# Nanobody variants against a Bacillaceae SCP2 domain-containing protein

The target was an SCP2 domain-containing protein from Bacillaceae.

Target sequence: MRESIELFANEVGGKAHILQLIKKLDLCLKLESEKEEVYLVFKGGRVELLTSNLNSQFQITIKGSEASIAGLLKGEFKLRQGLRWGYYTVEDGPFRDLLVLESIFYLARPLSA

Starting nanobody, numbered sequentially along the chain: EVQLLESGGGEVQPGGSLRLSCAASGFTISSYGMSWYRQAPGKQREWVSTITVQGGTLYAESVKGRFTISRDNAKNTLYLQMSSLRAEDTAVYYCAKIIDDDDYDDYGGYQYWGQGTLVTVKP

Predicted starting complex, target first:
Amino acid sequence: MRESIELFANEVGGKAHILQLIKKLDLCLKLESEKEEVYLVFKGGRVELLTSNLNSQFQITIKGSEASIAGLLKGEFKLRQGLRWGYYTVEDGPFRDLLVLESIFYLARPLSA
Amino acid sequence: EVQLLESGGGEVQPGGSLRLSCAASGFTISSYGMSWYRQAPGKQREWVSTITVQGGTLYAESVKGRFTISRDNAKNTLYLQMSSLRAEDTAVYYCAKIIDDDDYDDYGGYQYWGQGTLVTVKP
């Protein structure tokens, strides 16, 4: 999971249109897999990775297999399509922020040949 | 209208087996990942198992090797075969489907839930 987060962070840093979307967020996203849980904190137009639980105040939790979360972070499919396919669950959280996250993850996909 | 109707719950002894069913209507079950959740008295609802649209299966660690999720697309029905039941499996079991965009305001979450079926494993 952490390798995919690092790739996501690199893609975000290189794309101004994604940074504009990140400015719309003020939330802590919990990503929970069978191996670990990590946190992406979106605040002040920045995204930071945290590996230890600071508190239980998450706005959105995405729970799924490490492979499914990696696919989401690489933009291999849209967030809501993965939900529909059953690749992960989202328990609660503001729908508007979920849609912004969907755009961020999908647009962060690496350009490849 | 989406409806999810769970059945098959009851009382069993430790080590026993039950098969839960979830009859779905208002949507085609094969077009969605489908899940089972459970809620024990005084506890938060917890995820149990999911079957993906491709037929892949996922299980919570606490039920791996004891529970099997499946579906019958012709009957539009989801199943949970439970075996080697333990007292900690006592809960109301819920079938779950992801909410469509039109219904978000009505639920406050991301899942449609059935009414639930009670499984009691005697101590």
């Amino acid at each position: 999971m952490r390798e995919s987060i690092e790739l996501f962070a690199n893609e975000v840093g290189g794309k101004a249109h994604i940074l504009q979307l990140i400015k719309k967020l003020d939330l802590c996203l919990k990503l929970e897999s069978e191996k670990e849980e990590v946190y992406l904190v979106f605040k002040g137009g920045r995204v930071e990775l945290l590996t230890s639980n600071l508190n239980s105040q998450f706005q959105i939790t995405i729970k799924g297999s490490e492979a499914s979360i990696a696919g989401l972070l690489k933009g291999e499919f849209k967030l809501r399509q993965g939900l529909r396919w059953g690749y992960y669950t989202v328990e609660d959280g503001p729908f508007r922020d979920l849609l912004v996250l969907e755009s961020i993850f999908y647009l962060a996909r690496p350009l490849s040949a | 209208e989406v409806q999810l109707l769970e059945s098959g719950g009851g009382e069993v002894q430790p080590g026993g087996s039950l098969r839960l069913s979830c009859a779905a209507s208002g949507f085609t079950i094969s077009s969605y990942g489908m899940s089972w959740y459970r809620q024990a008295p005084g506890k938060q609802r917890e995820w149990v198992s999911t079957i993906t649209v491709q037929g892949g299966t996922l299980y919570a660690e606490s039920v791996k090797g004891r529970f099997t999720i499946s579906r019958d697309n012709a009957k539009n029905t989801l199943y949970l075969q439970m075996s080697s039941l333990r007292a900690e499996d006592t809960a109301v079991y819920y079938c779950a489907k992801i909410i469509d965009d039109d219904d978000y305001d009505d639920y406050g979450g991301y899942q449609y839930w059935g009414q639930g079926t009670l499984v009691t494993v005697k101590p």

All structures and all gains, losses and ties in binding were computed rather than measured.

## CDR2 and the target's W85 to Y87 segment

The first candidate changed the binder's T to M at position 50 and G to A at position 108. Against the starting design, its predicted binding was judged far worse. T50 in CDR2 had rested on target G86, and G108 in CDR3 had grazed target D92. The variant could not be placed reliably. Either larger side chain may have crowded the interface, and the starting design remained the parent.

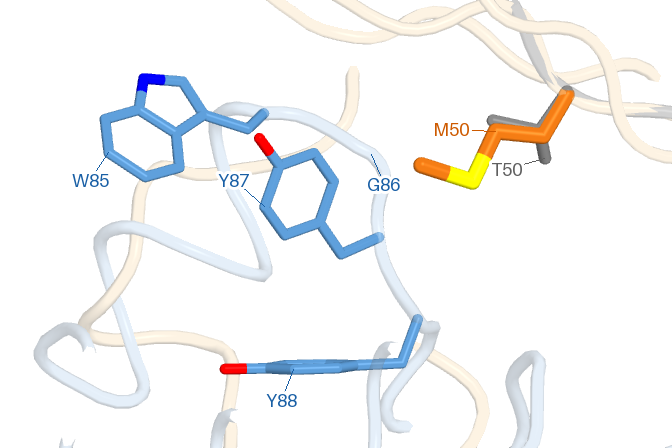
T to M at position 50, overlaid on the parent's pose near target G86 and Y87, with the old side chain gray, the new one orange and target residues blue. The close-ups each come from a single predicted structure, whose polar contacts are dashed; some don't hold up in repeat predictions, and the text doesn't count them.

The next candidate combined I to F at position 29, T to D at position 52 and V to I at position 53. The predicted binding verdict was an improvement, and it became the parent. Position 29 in CDR1 made no stable contact either way. D52 lay against target G86 as well as Y87, while I53 kept valine's packing and backbone hydrogen bond with target W85. The pose shifted, bringing binder W47 onto target T89 and binder L58 onto target G64. Binder Y37 lost its hydrogen bond to target E91, and binder Y110 left target V90 and D92. No single mutation could be credited.

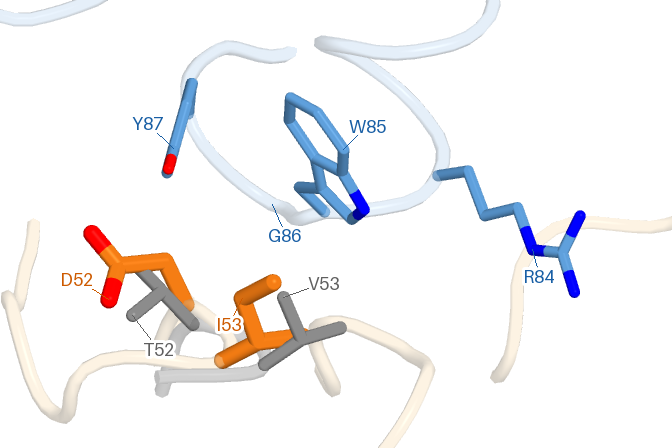
T to D at position 52 and V to I at position 53, beside target W85, G86 and Y87.

## CDR3 and contacts in the other loops

With G to K at position 108 and Y to W at position 110, the binder was expected to bind about as strongly as the parent, which was retained. K108 found no lasting partner where glycine had brushed target V90. W110 kept tyrosine's contact with target F95 and added L98, but the larger ring brought no evident benefit.

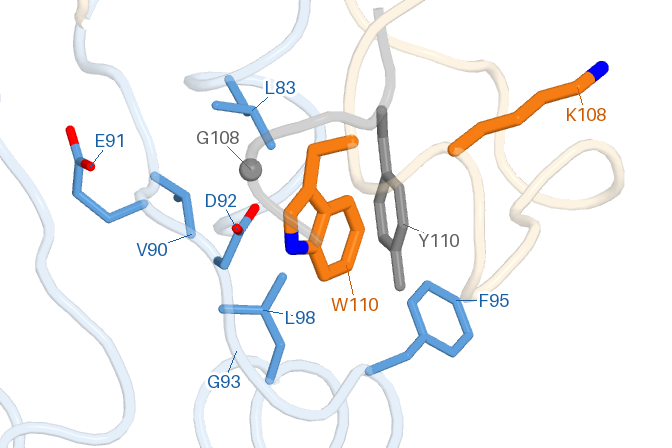
G to K at position 108 and Y to W at position 110, with target V90, F95 and L98.

A candidate carrying Y to Q at position 32, L to S at position 58 and Y to L at position 107 was compared with the parent, and its modelled binding was judged worse. Y32 had packed against target R84, which Q32 hardly reached. S58 lost leucine's contact with target G64, and L107 lost tyrosine's contacts with target F95 and L98. Reduced packing in all three loops plausibly explained the decline.

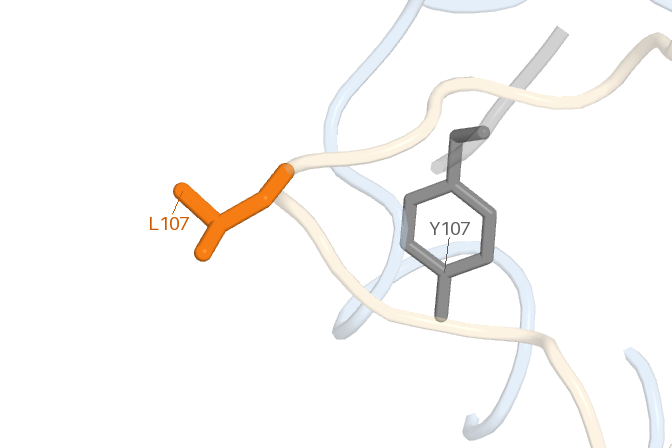
Y to L at position 107, with the parent overlaid on the new pose and no target residue near enough to draw.

For Q to F at position 54, L to S at position 58 and Y to E at position 104, the computed verdict was much worse binding. In the parent, Q54 had hydrogen-bonded to target Y87, L58 had met target G64, and Y104 had lain against target F95. No dependable pose emerged. Placing a charge beside a hydrophobic ring may have been costly, but that mutation was not isolated.

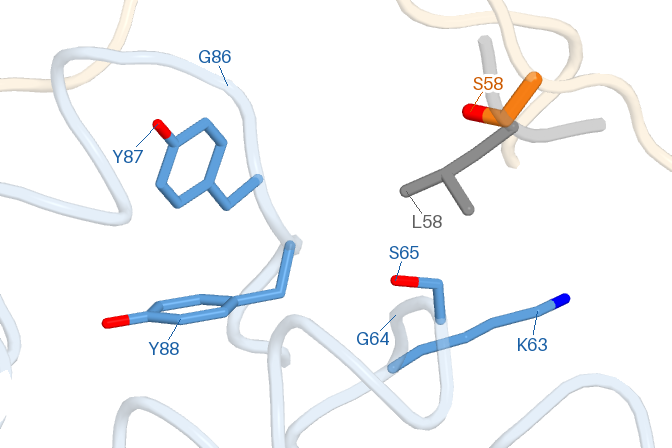
L to S at position 58, near target K63, G64 and S65.

The variant with T to Y at position 50 and D to E at position 101 was predicted to bind far less strongly. T50 had touched target G86 and D101 had formed a salt bridge with target R80, but the variant's placement was uncertain. Together with the methionine result, this suggested limited room at position 50, although both candidates carried another mutation.

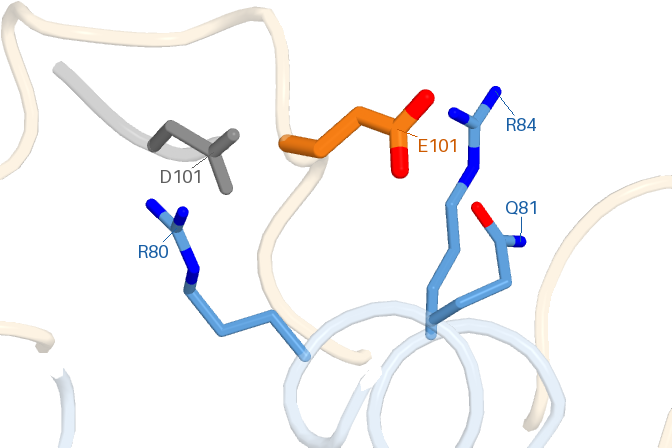
D to E at position 101, overlaid on the parent's pose near target R80 and R84.

## Positions 52 and 111 along the target's loop

Mutations of D to N at position 52 and Q to Y at position 111 were assessed together. Predicted binding was judged better, and this candidate became the parent. N52 kept the packing on target G86 and Y87 without aspartate's charge. Y111 hydrogen-bonded to the backbone of target V90, where glutamine had made no stable contact. Binder T50 and Y110 gained packing on target T89 and V90, respectively, and binder D100 formed a salt bridge with target R84. Binder Q54 lost its hydrogen bond to target Y87. Either mutation, or both, could have supplied the gain.

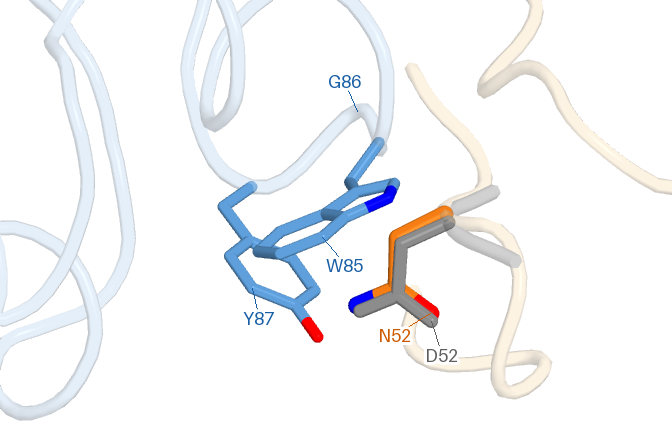
D to N at position 52, beside target W85, G86 and Y87.

For N to G at position 52 alone, the modelled verdict was weaker binding. Asparagine had packed against target G86 and Y87, whereas glycine only skimmed W85 and G86. Removing the side chain probably sacrificed packing and may have loosened CDR2, so N52 was kept.

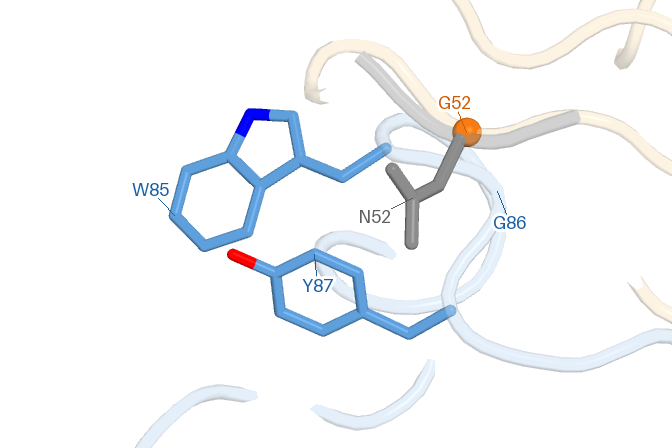
N to G at position 52, beside target W85, G86 and Y87.

## The patches around target F95 and G64

The variant with D to F at position 101 was predicted to bind more strongly and became the parent. By this stage, D101 had no persistent target contact. F101 packed against target R80, L83 and F95, suggesting that a nonpolar ring suited the two hydrophobic residues and the aliphatic stem of the arginine. Binder Y110 gained a hydrogen bond to the backbone of target F95. The improvement came although binder W47 left target T89 and binder D100 lost its salt bridge with target R84.

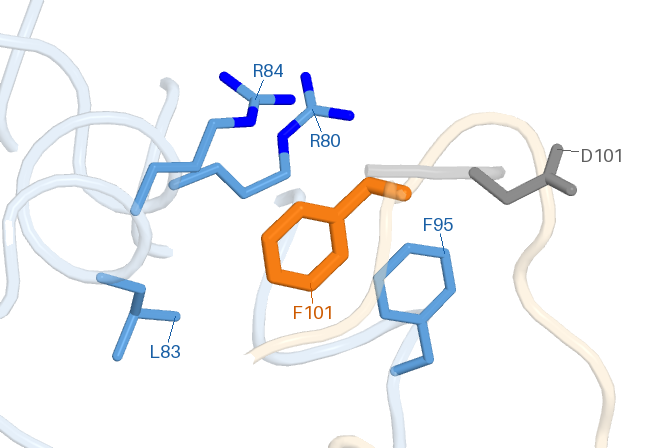
D to F at position 101, with target R80, L83 and F95.

A candidate with N to I at position 52 and F to Y at position 101 was set against this parent, and its computed binding was judged far worse. I52 still lay on target G86 and Y87, but Y101 kept only target R80, perhaps because its hydroxyl was poorly accommodated near L83 and F95. Binder Q54 regained its hydrogen bond to target Y87. However, binder T50 and L58 left target T89 and G64, respectively, and binder Y110 lost its bond to the target's F95 backbone. The effects of the two mutations could not be separated.

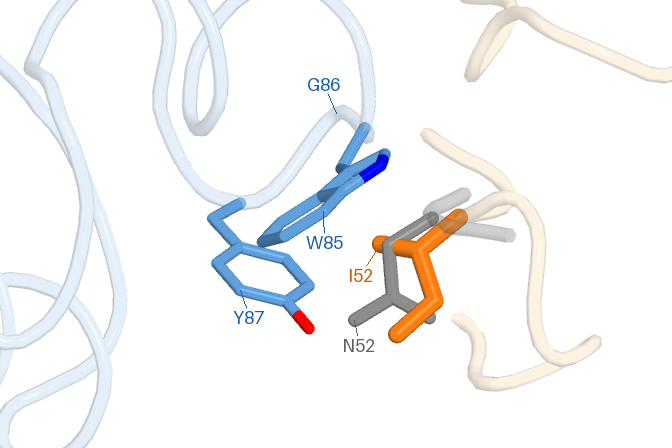
N to I at position 52, beside target W85, G86 and Y87.

For L to N at position 58, the predicted verdict was steady binding, and the parent was retained. Leucine had packed against target G64 and S65, which asparagine touched only lightly. That packing therefore appeared to contribute little.

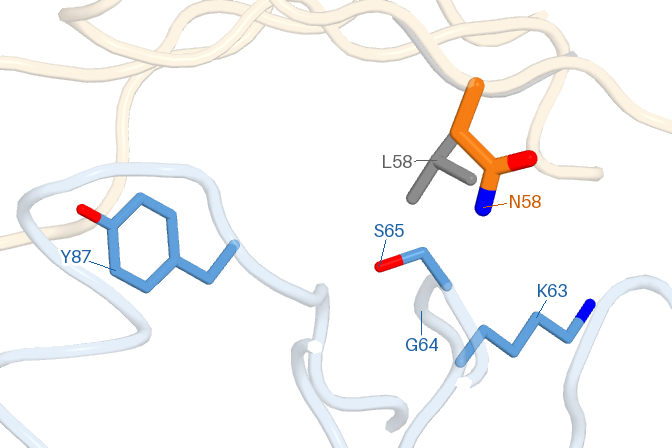
L to N at position 58, near target G64 and S65.

The variant with Y to F at position 104 was expected to bind about as strongly as the parent and was not carried forward. Both rings rested on target F95, implying that the hydroxyl was dispensable.

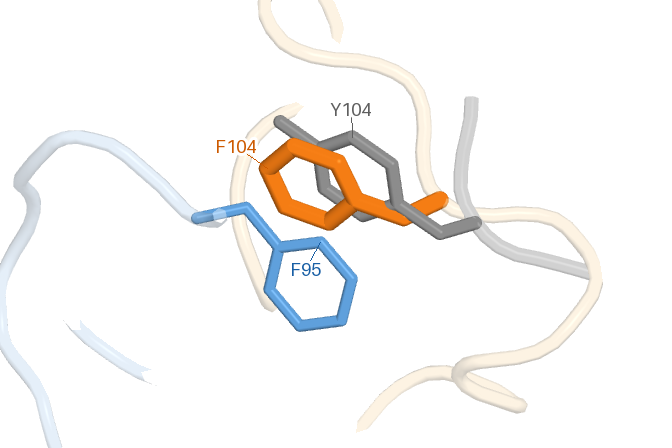
Y to F at position 104, beside target F95.

## CDR2 and the aromatic residues of CDR3

Mutations of N to L at position 52 and Y to F at position 111 were evaluated together, and predicted binding was judged far worse. N52 had contacted target G86 and Y87, while Y111 had packed against target V90 and hydrogen-bonded to its backbone. No reliable pose was obtained. A poor fit of leucine or loss of the tyrosine hydroxyl could have been responsible.

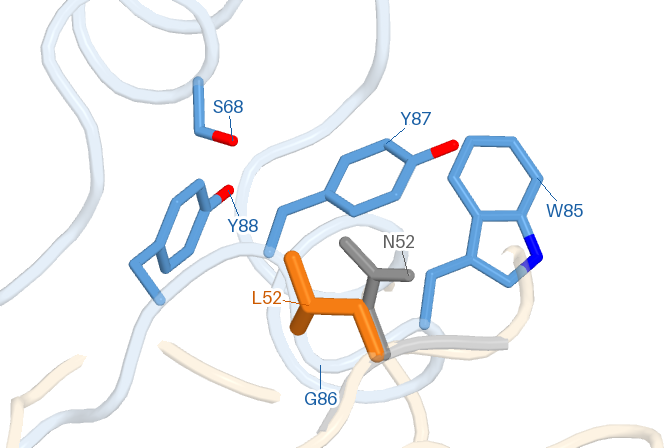
N to L at position 52, overlaid on the parent's pose near target W85, G86 and Y87.

For N to Y at position 52 with F to E at position 101, the computed verdict was greatly weakened binding. The variant's placement was too uncertain to assign contacts. Tyrosine may have been too bulky for asparagine's place against target G86 and Y87, and glutamate put a charge where phenylalanine had covered target R80, L83 and F95.

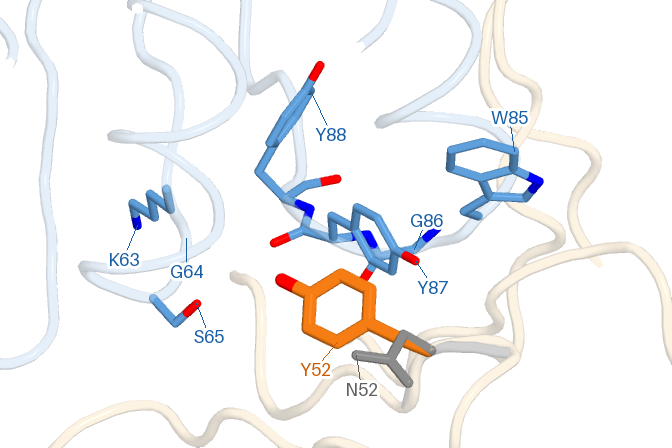
N to Y at position 52, overlaid on the parent's pose near target G86, Y87 and Y88.

The candidate with L to R at position 58 and Y to P at position 111 was predicted to bind much less strongly. R58 kept target G64 but not S65, and P111 lost both the packing and the hydrogen bond at target V90. In a shifted pose, binder T50, Y104 and Y110 left target T89, F95 and V90, respectively. Binder D100 gained a salt bridge with target R84, and binder Y107 met target F95. Proline may have reshaped CDR3, though it was not tested alone.

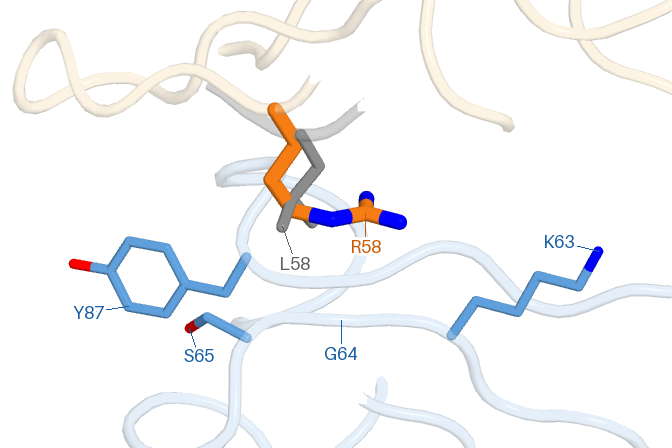
L to R at position 58, near target K63, G64 and S65.

Another candidate combined L to R at position 58, F to S at position 101 and Y to I at position 104. Against the parent, its modelled binding was judged worse. R58 touched target G64 and hydrogen-bonded to the backbone of target K63, while binder W47 lost its packing on that lysine. I104 still met target F95, but S101 retained only target R80. The loss of phenylalanine's contacts with target L83 and F95 was a plausible contributor.

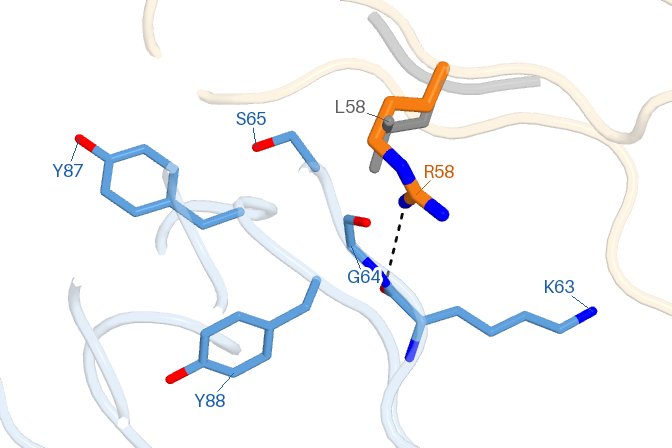
L to R at position 58, with target K63, G64, S65 and Y87.

For L to D at position 58 with Y to V at position 110, the predicted verdict was far weaker binding. L58 had lain on target G64 and S65. Y110 had packed against target V90, D92, G93, F95 and L98, and hydrogen-bonded to the backbones of G93 and F95. No trustworthy pose remained. Valine seemed too short to replace this network, although the charge at position 58 may also have mattered.

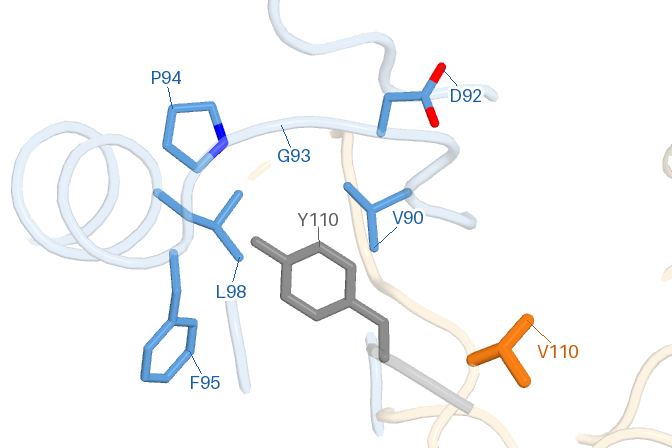
Y to V at position 110, overlaid on the parent's pose near target V90, G93, F95 and L98.

## The whole interface

The best design was the candidate that introduced F101, and its predicted binding was far better than that of the start. It carried I to F at position 29, T to N at position 52, V to I at position 53, D to F at position 101 and Q to Y at position 111.

Final sequence: EVQLLESGGGEVQPGGSLRLSCAASGFTFSSYGMSWYRQAPGKQREWVSTINIQGGTLYAESVKGRFTISRDNAKNTLYLQMSSLRAEDTAVYYCAKIIDFDDYDDYGGYYYWGQGTLVTVKP

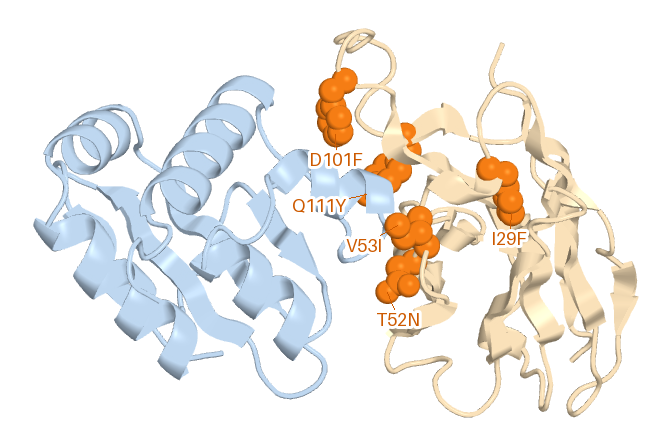
The final complex, with the target pale blue, the binder pale orange and side chains that differ from the start as orange spheres.

In this confidently modelled interface, the predictions favored aromatic CDR3 side chains over the target's hydrophobic residues and exposed loop backbone. Binder F101, the only gain traced to one mutation, covered target R80, L83 and F95, with binder I98 also on L83. Binder Y110 and Y111 combined packing with hydrogen bonds to the target backbone. Position 104 accepted Y or F, and an earlier parent tolerated W at position 110.

Elsewhere, the predictions favored compact polar residues, T50 and N52, against target G86 and its neighbors. Binder Y32 rested on target R84, and binder G33 and I53 made backbone hydrogen bonds with target R84 and W85, respectively. Position 58 accepted L or N.

The predictions disfavored glycine at position 52. On the weaker evidence of combined mutations, they also argued against bulk at position 50, large hydrophobic residues at 52, polar or charged replacements for F101, a charge at 104, a small residue at 110 and loss of the tyrosine at 111.